Side-chain changes in a minibinder against cytidine deaminase

A binder at this site on a Terrabacteria-group cytidine deaminase must cover helices, strands and loops in which hydrocarbon side chains lie among charged and polar groups. Burying the former is favorable, while burying the latter carries a cost unless they find partners. All structures and binding outcomes here come from computation, and none has experimental support.

Target sequence: MKNKQNKALYRGLLELAAQARELAYAPYSNYQVGAAVVGKSGKIYTGCNIENASYGLTVCAERNAIFKGVTEGEKEFVALAVVTTNVGSPCGACRQVASEFMQPNTPVILSDDRLEKFRIFSLADLLPDGFTPQRLREGQGRRQKKDRKTTKL

Starting minibinder, 86 residues: MRRRRKRDRVLANGYSEESGNLVFIFREDGKLYQASWNVNSPDAGNVDQPGVRVREVSKEEAIEIAEETFDDPEQVEKLMEYLEED

A model of the two together, with the target as the first chain:
């Protein structure tokens, strides 16, 4: 998977996520996050984290980007890029929200803020055997398939 | 020592409804590139093979791509500003 073509896509999305990260409101954690999602329409939506003194009201960058796209008519996203200081992974809530609008093999690209280190996952890697609309609709209870049980630990 | 750069960065992006491509114009190591990704392809959500094509382009080609492909005039203007900077 490592070739210039895939890197160009990931770099493009990561640059947009990094620009969004600069607008983060994170006075309590000082952990700024930016995200970019690509809608099935071809449009890109960005978001940054917005903290609240009541921490349960904080909304992560990933959800802000996804919700922006959904409120503009998107029903499915085909990539998610996230920029943090330390190549941080999305939190569980963000993974679950992403799974509502993305197929299991959708790329999730995580990078540091200098865009020098990045990791690429499928959504299924981050939320294995997850509760998704596809699983609910199929009535099978799972879309599974290979299980690499070692990565989550 | 280190150089003065024209920074590595995305200069503009746009979507072509005609081709179904998301297009980035970006600079890397002082050169300009077009990356094209078909979001309607069966592989668009496939982490292993997303189907991106990349080619080096000249300044004139980058402008032409943006003017012909991008439906957002703000992205064309942004590209032109970056291309004028050192």
């Amino acid at each position: 998977m490592k070739n210039k073509q895939n890197k160009a896509l990931y770099r493009g999305l990561l640059e947009l996520a990094a620009q969004a990260r600069e607008l983060a409101y994170a006075p309590y954690s000082n952990y700024q996050v930016g995200a970019a999602v690509v809608g099935k329409s071809g449009k890109i939506y960005t978001g940054c984290n917005i903290e609240n003194a009541s921490y349960g009201l904080t909304v992560c960058a990933e959800r802000n980007a996804i919700f922006k796209g959904v409120t503009e008519g998107e029903k499915e996203f085909v990539a998610l890029a996230v920029v943090t200081t330390n190549v941080g992974s999305p939190c569980g809530a963000c993974r679950q929200v992403a799974s509502e609008f993305m197929q299991p093999n959708t790329p999730v690209i995580l990078s540091d803020d200098r865009l020098e280190k990045f990791r690429i996952f499928s959504l299924a890697d981050l939320l294995p055997d997850g509760f998704t609309p596809q699983r609910l609709r199929e009535g099978q209870g799972r879309r599974q398939k290979k299980d690499r049980k070692t990565t989550k630990l | 020592m280190r150089r003065r750069r024209k920074r590595d960065r995305v200069l503009a992006n746009g979507y072509s409804e005609e081709s179904g491509n998301l297009v980035f114009i970006f600079r890397e190591d002082g050169k300009l590139y077009q990356a094209s990704w078909n979001v309607n392809s069966p592989d668009a959500g496939n982490v292993d093979q997303p189907g991106v094509r990349v080619r080096e382009v000249s300044k004139e080609e980058a402008i032409e791509i943006a003017e012909e492909t991008f439906d957002d005039p703000e992205q064309v203007e942004k590209l032109m500003e970056y291309l004028e900077e050192d």

Each trial mutates the current lead, initially this starting design, and is compared with it.

In the first trial, p.Glu28His+p.Ala35Pro, the complex is predicted to form far less readily. Binder Glu28 had a salt bridge with target Lys4, and Ala35 grazed target Ala8; the variant has no reliable pose. Histidine removes the negative charge and proline removes a strand's backbone hydrogen-bond donor, so either could be responsible. Neither is kept.

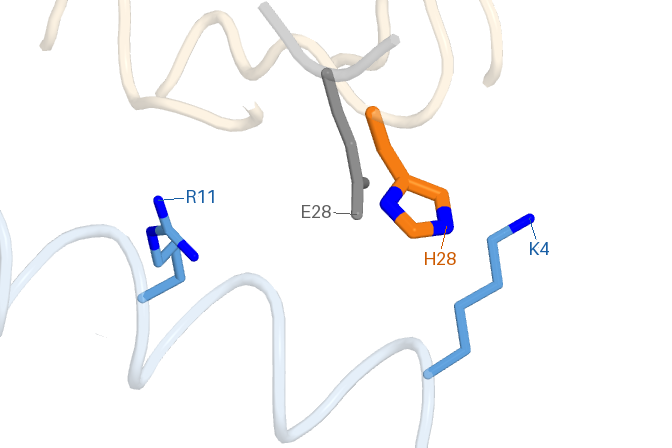
The p.Glu28His site with target Lys4 and Arg11; in close-ups the old side chain is gray, the new one orange and target residues blue. Here and below, any dashes link polar atoms that lie close in one sampled model; the text goes by what most predictions agree on, which may be fewer bonds.

Predicted affinity with p.Val47Leu shows little departure from the current lead, which stays. This loop position keeps its backbone hydrogen bond to target Asn105 and contact with Ser122, but loses target Tyr10 and Pro107. Binder Phe24 gains target Leu16, perhaps compensating.

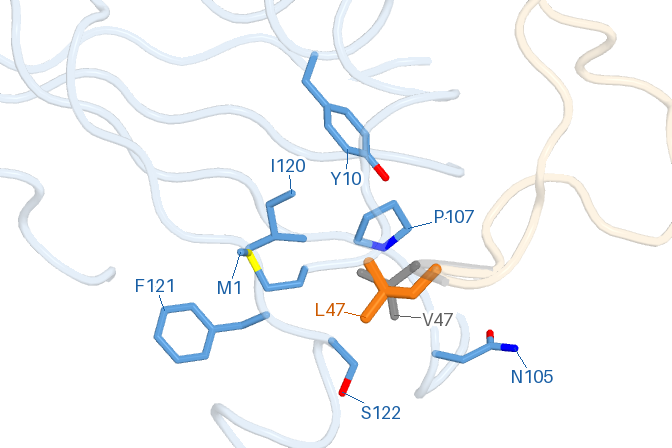
The p.Val47Leu site with target Tyr10, Asn105, Pro107 and Ser122.

What p.Asn46Ser produces is essentially unaltered predicted binding. The loop asparagine only brushed target Asn105 and Pro107, whereas serine hydrogen-bonds to Asn105. An exposed bond may offer little over one to water, and Asn46 remains.

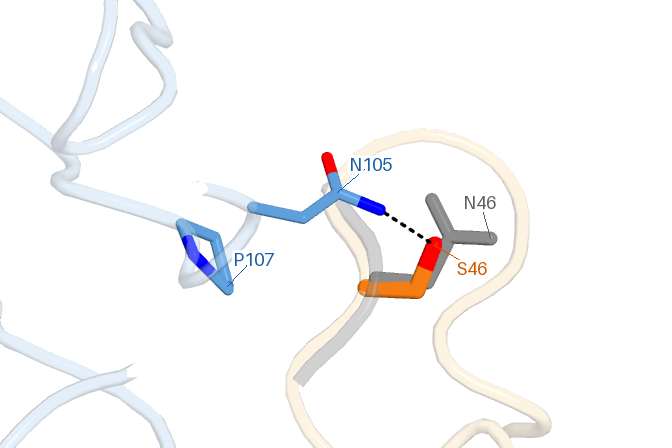
The p.Asn46Ser site with target Asn105 and Pro107.

With p.Val10Asn+p.Glu28Gln, the complex is expected to form about as readily, and the pair is not adopted. Binder Val10 rested against target Glu15; Asn10 makes a backbone hydrogen bond to it and meets target Gly12. Gln28 gives up the salt bridge to target Lys4, while binder Phe24 gains target Leu9. The bridge appears dispensable, at least in this combination.

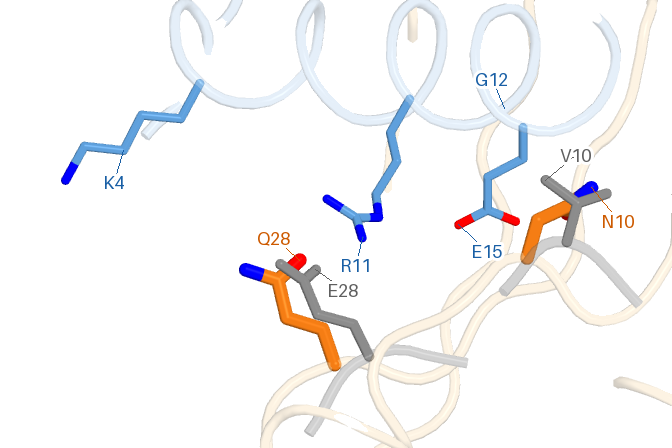
The p.Val10Asn and p.Glu28Gln sites with target Lys4, Arg11, Gly12 and Glu15.

Predicted affinity declines with p.Phe24Ile+p.Asp48Gln, and the pair is dropped. Binder Phe24 lay over target Gly12, and Asp48 only skimmed target Asn6. No dependable pose emerges. Glycine leaves a flat patch on a helix that may suit a ring better than a branched chain, although the two mutations are not separated.

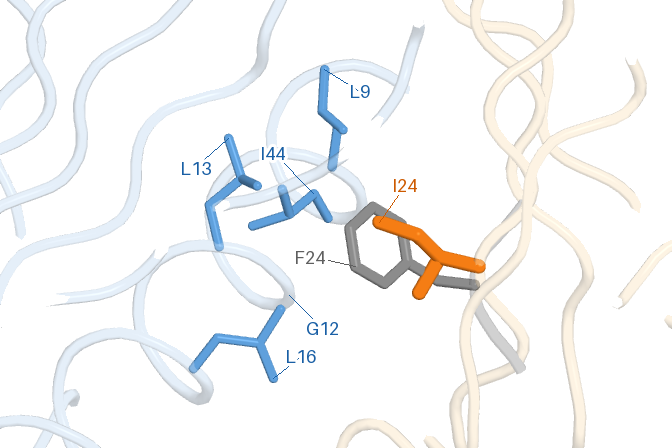
The p.Phe24Ile site with target Leu9, Gly12, Leu13, Leu16 and Ile44.

The single mutation p.Leu22Tyr gives weaker predicted binding and is discarded. From the binder's second strand, Leu22 nestled against target Val38 and Ile44, but the tyrosine variant cannot be placed with confidence. A rigid, hydroxyl-bearing ring probably fits this aliphatic patch poorly.

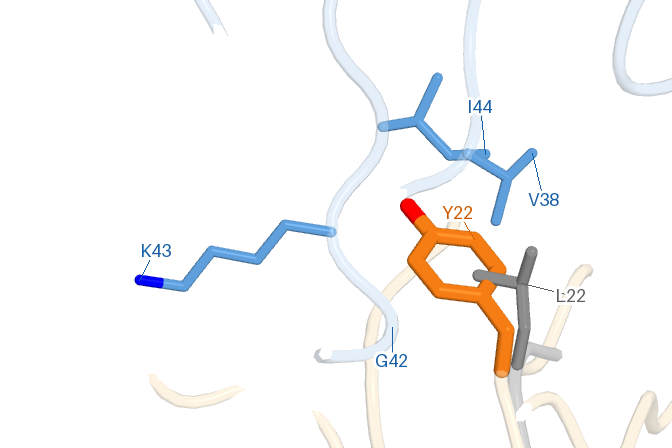
The p.Leu22Tyr site with target Val38, Gly42 and Ile44.

If the binder undergoes p.Asp8Lys+p.Ala44Gly, the complex is predicted to form much less readily, so neither is retained. Binder Asp8 was at the fringe of target Arg11, and Ala44 touched target Val78. The variant's pose is uncertain. Lysine could repel the arginine, while glycine removes a methyl contact and may loosen its loop.

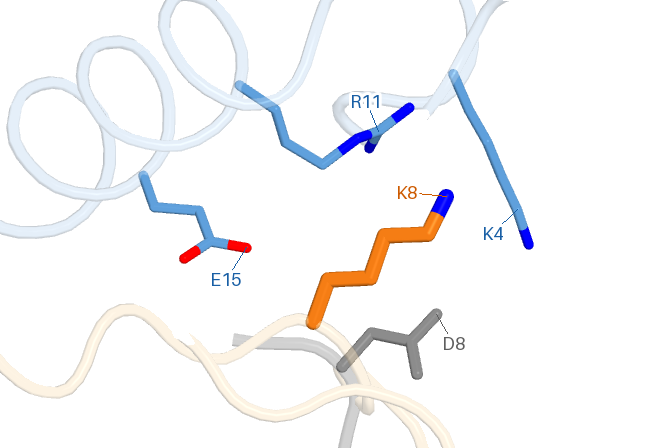
The p.Asp8Lys site with target Lys4, Arg11 and Glu15.

For p.Val52Ser, computed affinity is about level with the current lead, which is unchanged. Valine covered target Gln5 and Leu9; serine hardly reaches Leu9. Binder Trp37 trades target Val78 for Tyr10 and Leu13, binder Ala35 gains target Leu9, and backbone bonds to target Asn105 and Thr106 disappear. Gains and losses seem to balance.

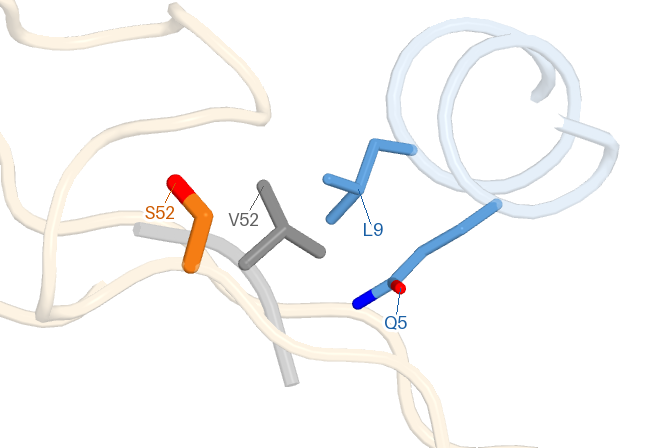
The p.Val52Ser site with target Gln5 and Leu9.

The pair p.Ala44Thr+p.Arg53Tyr weakens predicted binding and is set aside. Binder Ala44 adjoined target Val78, and Arg53 had only a glancing contact with target Gln5. No trustworthy pose results. Position 44 may prefer alanine to both smaller and larger residues, but each replacement comes with a second mutation.

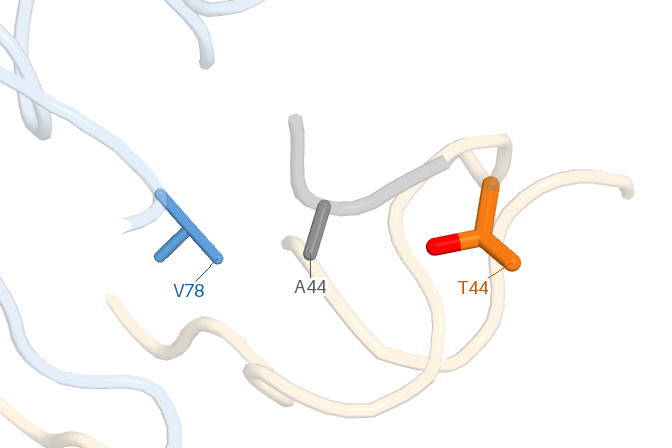
The p.Ala44Thr variant laid onto the earlier design's pose, with target Val78.

With p.Val39Leu, the complex is predicted to form more readily, and this variant becomes the current lead. The loop valine sat against target Gly42, whereas leucine lightly touches target Val38, Gly39, Lys40, Gly42 and Val78. Longer reach may help, but such faint contacts do not clearly explain the gain.

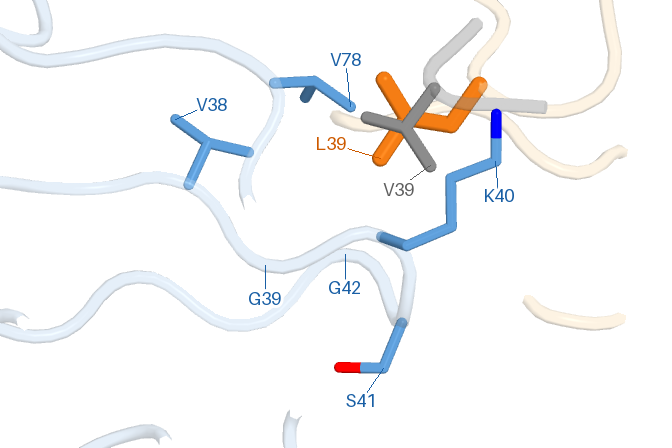
The p.Val39Leu site with target Val38, Gly39, Lys40, Gly42 and Val78.

Predicted affinity for p.Leu22Tyr+p.Trp37Leu falls steeply, and the pair is rejected. Binder Leu22 contacted target Val38 and Ile44, while Trp37 spanned target Leu9, Val38, Val78 and Ala79. No credible pose remains. Tyr22 is already unfavorable alone, and losing the broad indole ring plausibly adds to the damage.

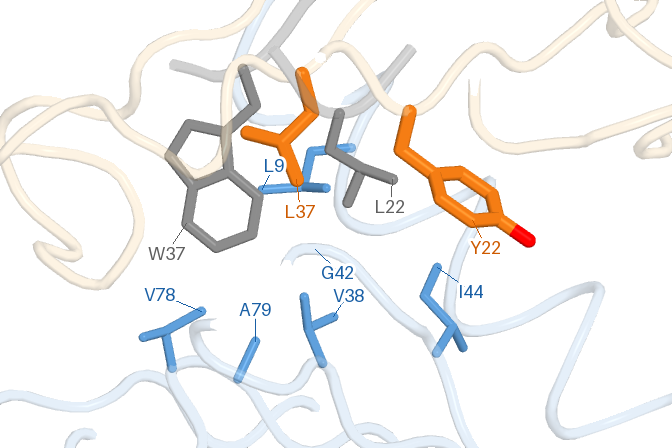
The p.Leu22Tyr and p.Trp37Leu sites with target Leu9, Val38, Ile44, Val78 and Ala79.

What p.Arg9Gln+p.Leu22Phe produces is weaker predicted binding, leaving the current lead in place. Binder Arg9 only grazed target Glu15, while Leu22 covered target Val38 and Ile44. The pose is again unresolved. Phenylalanine has no hydroxyl, so ring bulk at position 22 may be the difficulty, though Gln9 could contribute.

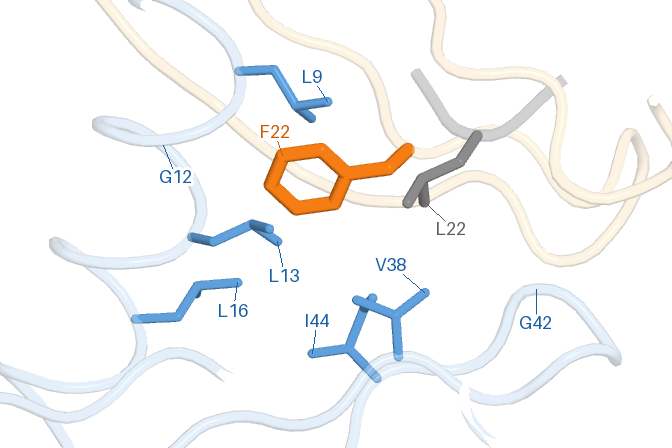
The p.Leu22Phe site with target Val38, Gly42 and Ile44.

If the binder undergoes p.Arg7Leu+p.Pro50Leu, the complex is expected to form far more readily, and both mutations are carried forward. Position 7 has no persistent target contact before or after. Binder Pro50 met only target Asn6, whereas Leu50 also reaches Tyr10 and Pro107, and binder Asn46 and Val52 gain target Asn105 and Asn6, respectively. Leucine bridging a target helix and loop is a plausible explanation, but it is not tested alone.

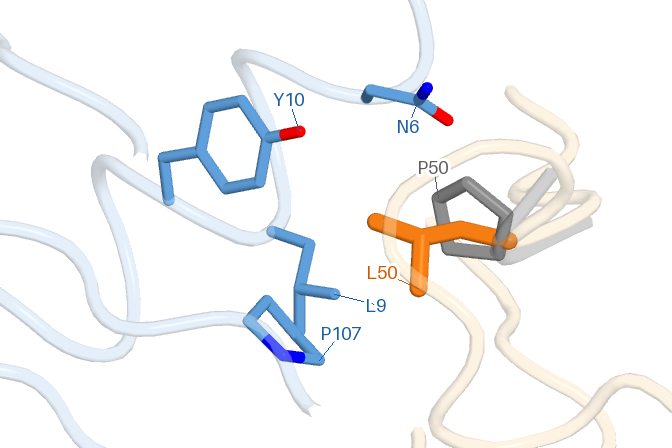
The p.Pro50Leu site with target Asn6, Leu9, Tyr10 and Pro107.

Computed affinity drops sharply with p.Val10Ile+p.Val52Ile, and both valines stay. Binder Val10 contacted target Arg11 and Glu15, with a backbone hydrogen bond to the latter; Ile10 merely brushes Glu15. Ile52 preserves the contacts with target Gln5, Asn6 and Leu9. The visible loss is thus at position 10, although crowding at 52 is not excluded.

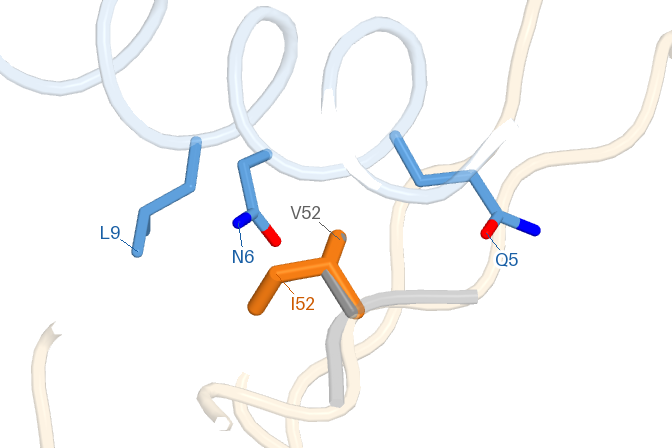
The p.Val52Ile site with target Gln5, Asn6 and Leu9.

The pair p.Arg9Thr+p.Asn13Tyr yields tighter predicted binding and joins the current lead. Binder Arg9 scarcely met target Glu15, but Thr9 hydrogen-bonds to it through backbone and side chain. Tyr13 lies against target Leu16 and Ile44, which asparagine only skimmed. Binder Arg5 also gains a salt bridge with target Glu22, and Leu7 a backbone bond to target Arg11. Both polar anchoring and hydrophobic burial may contribute.

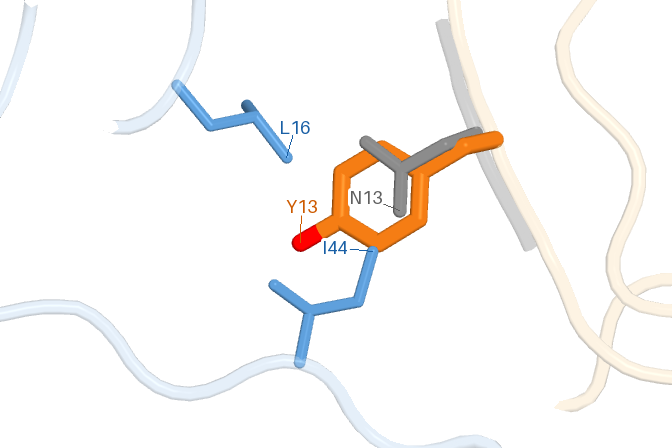
The p.Asn13Tyr site with target Leu16 and Ile44.

With p.Asn46Glu, the complex is predicted to form much less readily, so asparagine is retained. By now Asn46 leans on and hydrogen-bonds to target Asn105, which glutamate hardly contacts. The backbone bond from binder Gly45 to target Thr106 and the salt bridge to target Glu22 also vanish. Since serine was tolerated earlier, this position seems to prefer a short, neutral hydrogen-bond donor.

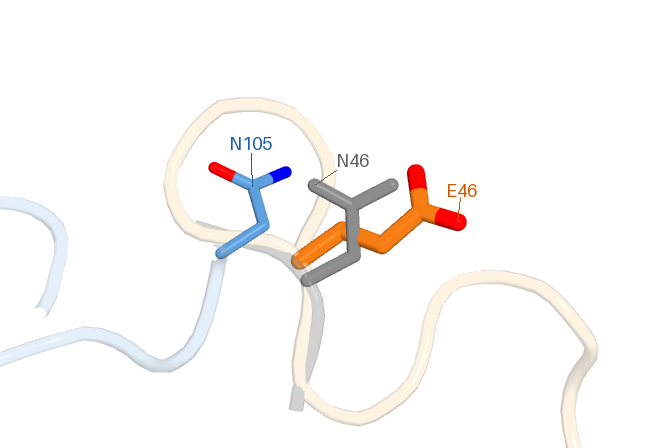
The p.Asn46Glu site with target Asn105.

Predicted affinity for p.Thr9Pro+p.Phe24Leu shows a large decline, and neither is adopted. Proline lacks threonine's donor groups and loses the hydrogen bonds to target Glu15. Binder Phe24 covered target Leu9, Gly12, Leu13 and Ile44, but leucine keeps only Gly12. Binder Val10 gains target Gly12, while the bonds to target Glu22 and Arg11 are lost. Either mutation could account for the decline.

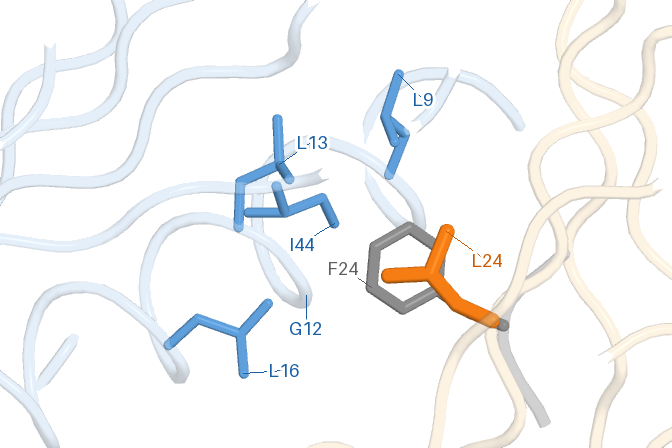
The p.Phe24Leu site with target Leu9, Gly12, Leu13, Leu16 and Ile44.

What p.Leu22Asn produces is far weaker predicted binding, and it is not kept. Asparagine abandons target Val38 and Ile44 and only grazes Gly42. The pose shifts: binder Trp37 reaches target Gly42 and Ile44, and Phe24 reaches Leu16, but the bonds to target Glu22 and Arg11 break. Together with the aromatic variants, this suggests that position 22 needs both leucine's shape and its hydrophobicity.

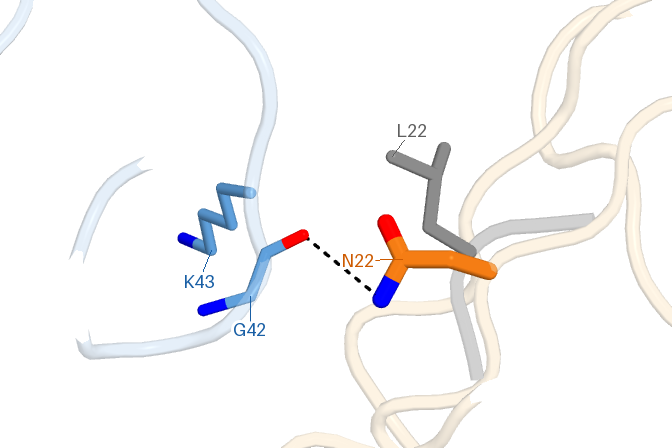
The p.Leu22Asn site with target Gly42 and Lys43, the old binder laid onto the new pose.

The best design overall carries p.Arg7Leu+p.Arg9Thr+p.Asn13Tyr+p.Val39Leu+p.Pro50Leu. Its interface is modelled with confidence, and it is predicted to bind far better than the starting design.

Final sequence: MRRRRKLDTVLAYGYSEESGNLVFIFREDGKLYQASWNLNSPDAGNVDQLGVRVREVSKEEAIEIAEETFDDPEQVEKLMEYLEED

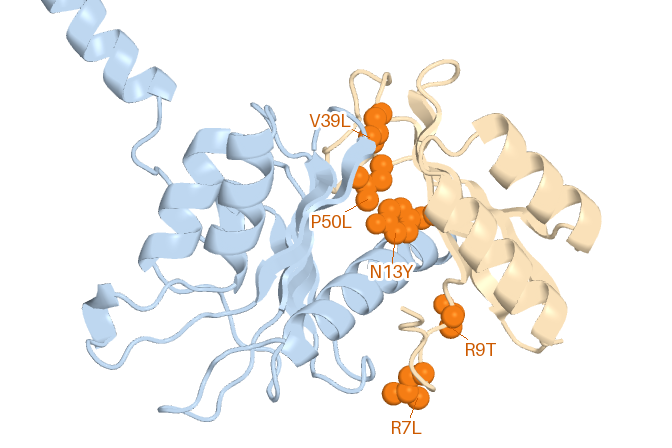
The final complex, with the target pale blue, the binder pale orange and side chains that differ from the start as orange spheres.

The predictions favor a hydrophobic center, with binder Leu22 against target Val38 and Ile44, the Phe24 ring over target Gly12, and Trp37 across target Leu9, Val38, Val78 and Ala79. They also favor extending it with Tyr13 over target Leu16 and Ile44, Leu50 against target Tyr10 and Pro107, and Leu39 at the edge. Among these, only positions 22 and 39 are tested by single mutations.

Around that center, the predictions favor matched polar groups: binder Thr9 at target Glu15, Arg5 at target Glu22, and a short, neutral residue at 46 beside target Asn105, flanked by backbone bonds from Gly45 and Val47. They disfavor tyrosine or asparagine at 22 and glutamate at 46. On the less direct evidence of paired mutations, they also disfavor phenylalanine at 22, losing the rings at 24 or 37, proline at 9 or 35, isoleucine at 10, and replacing Ala44.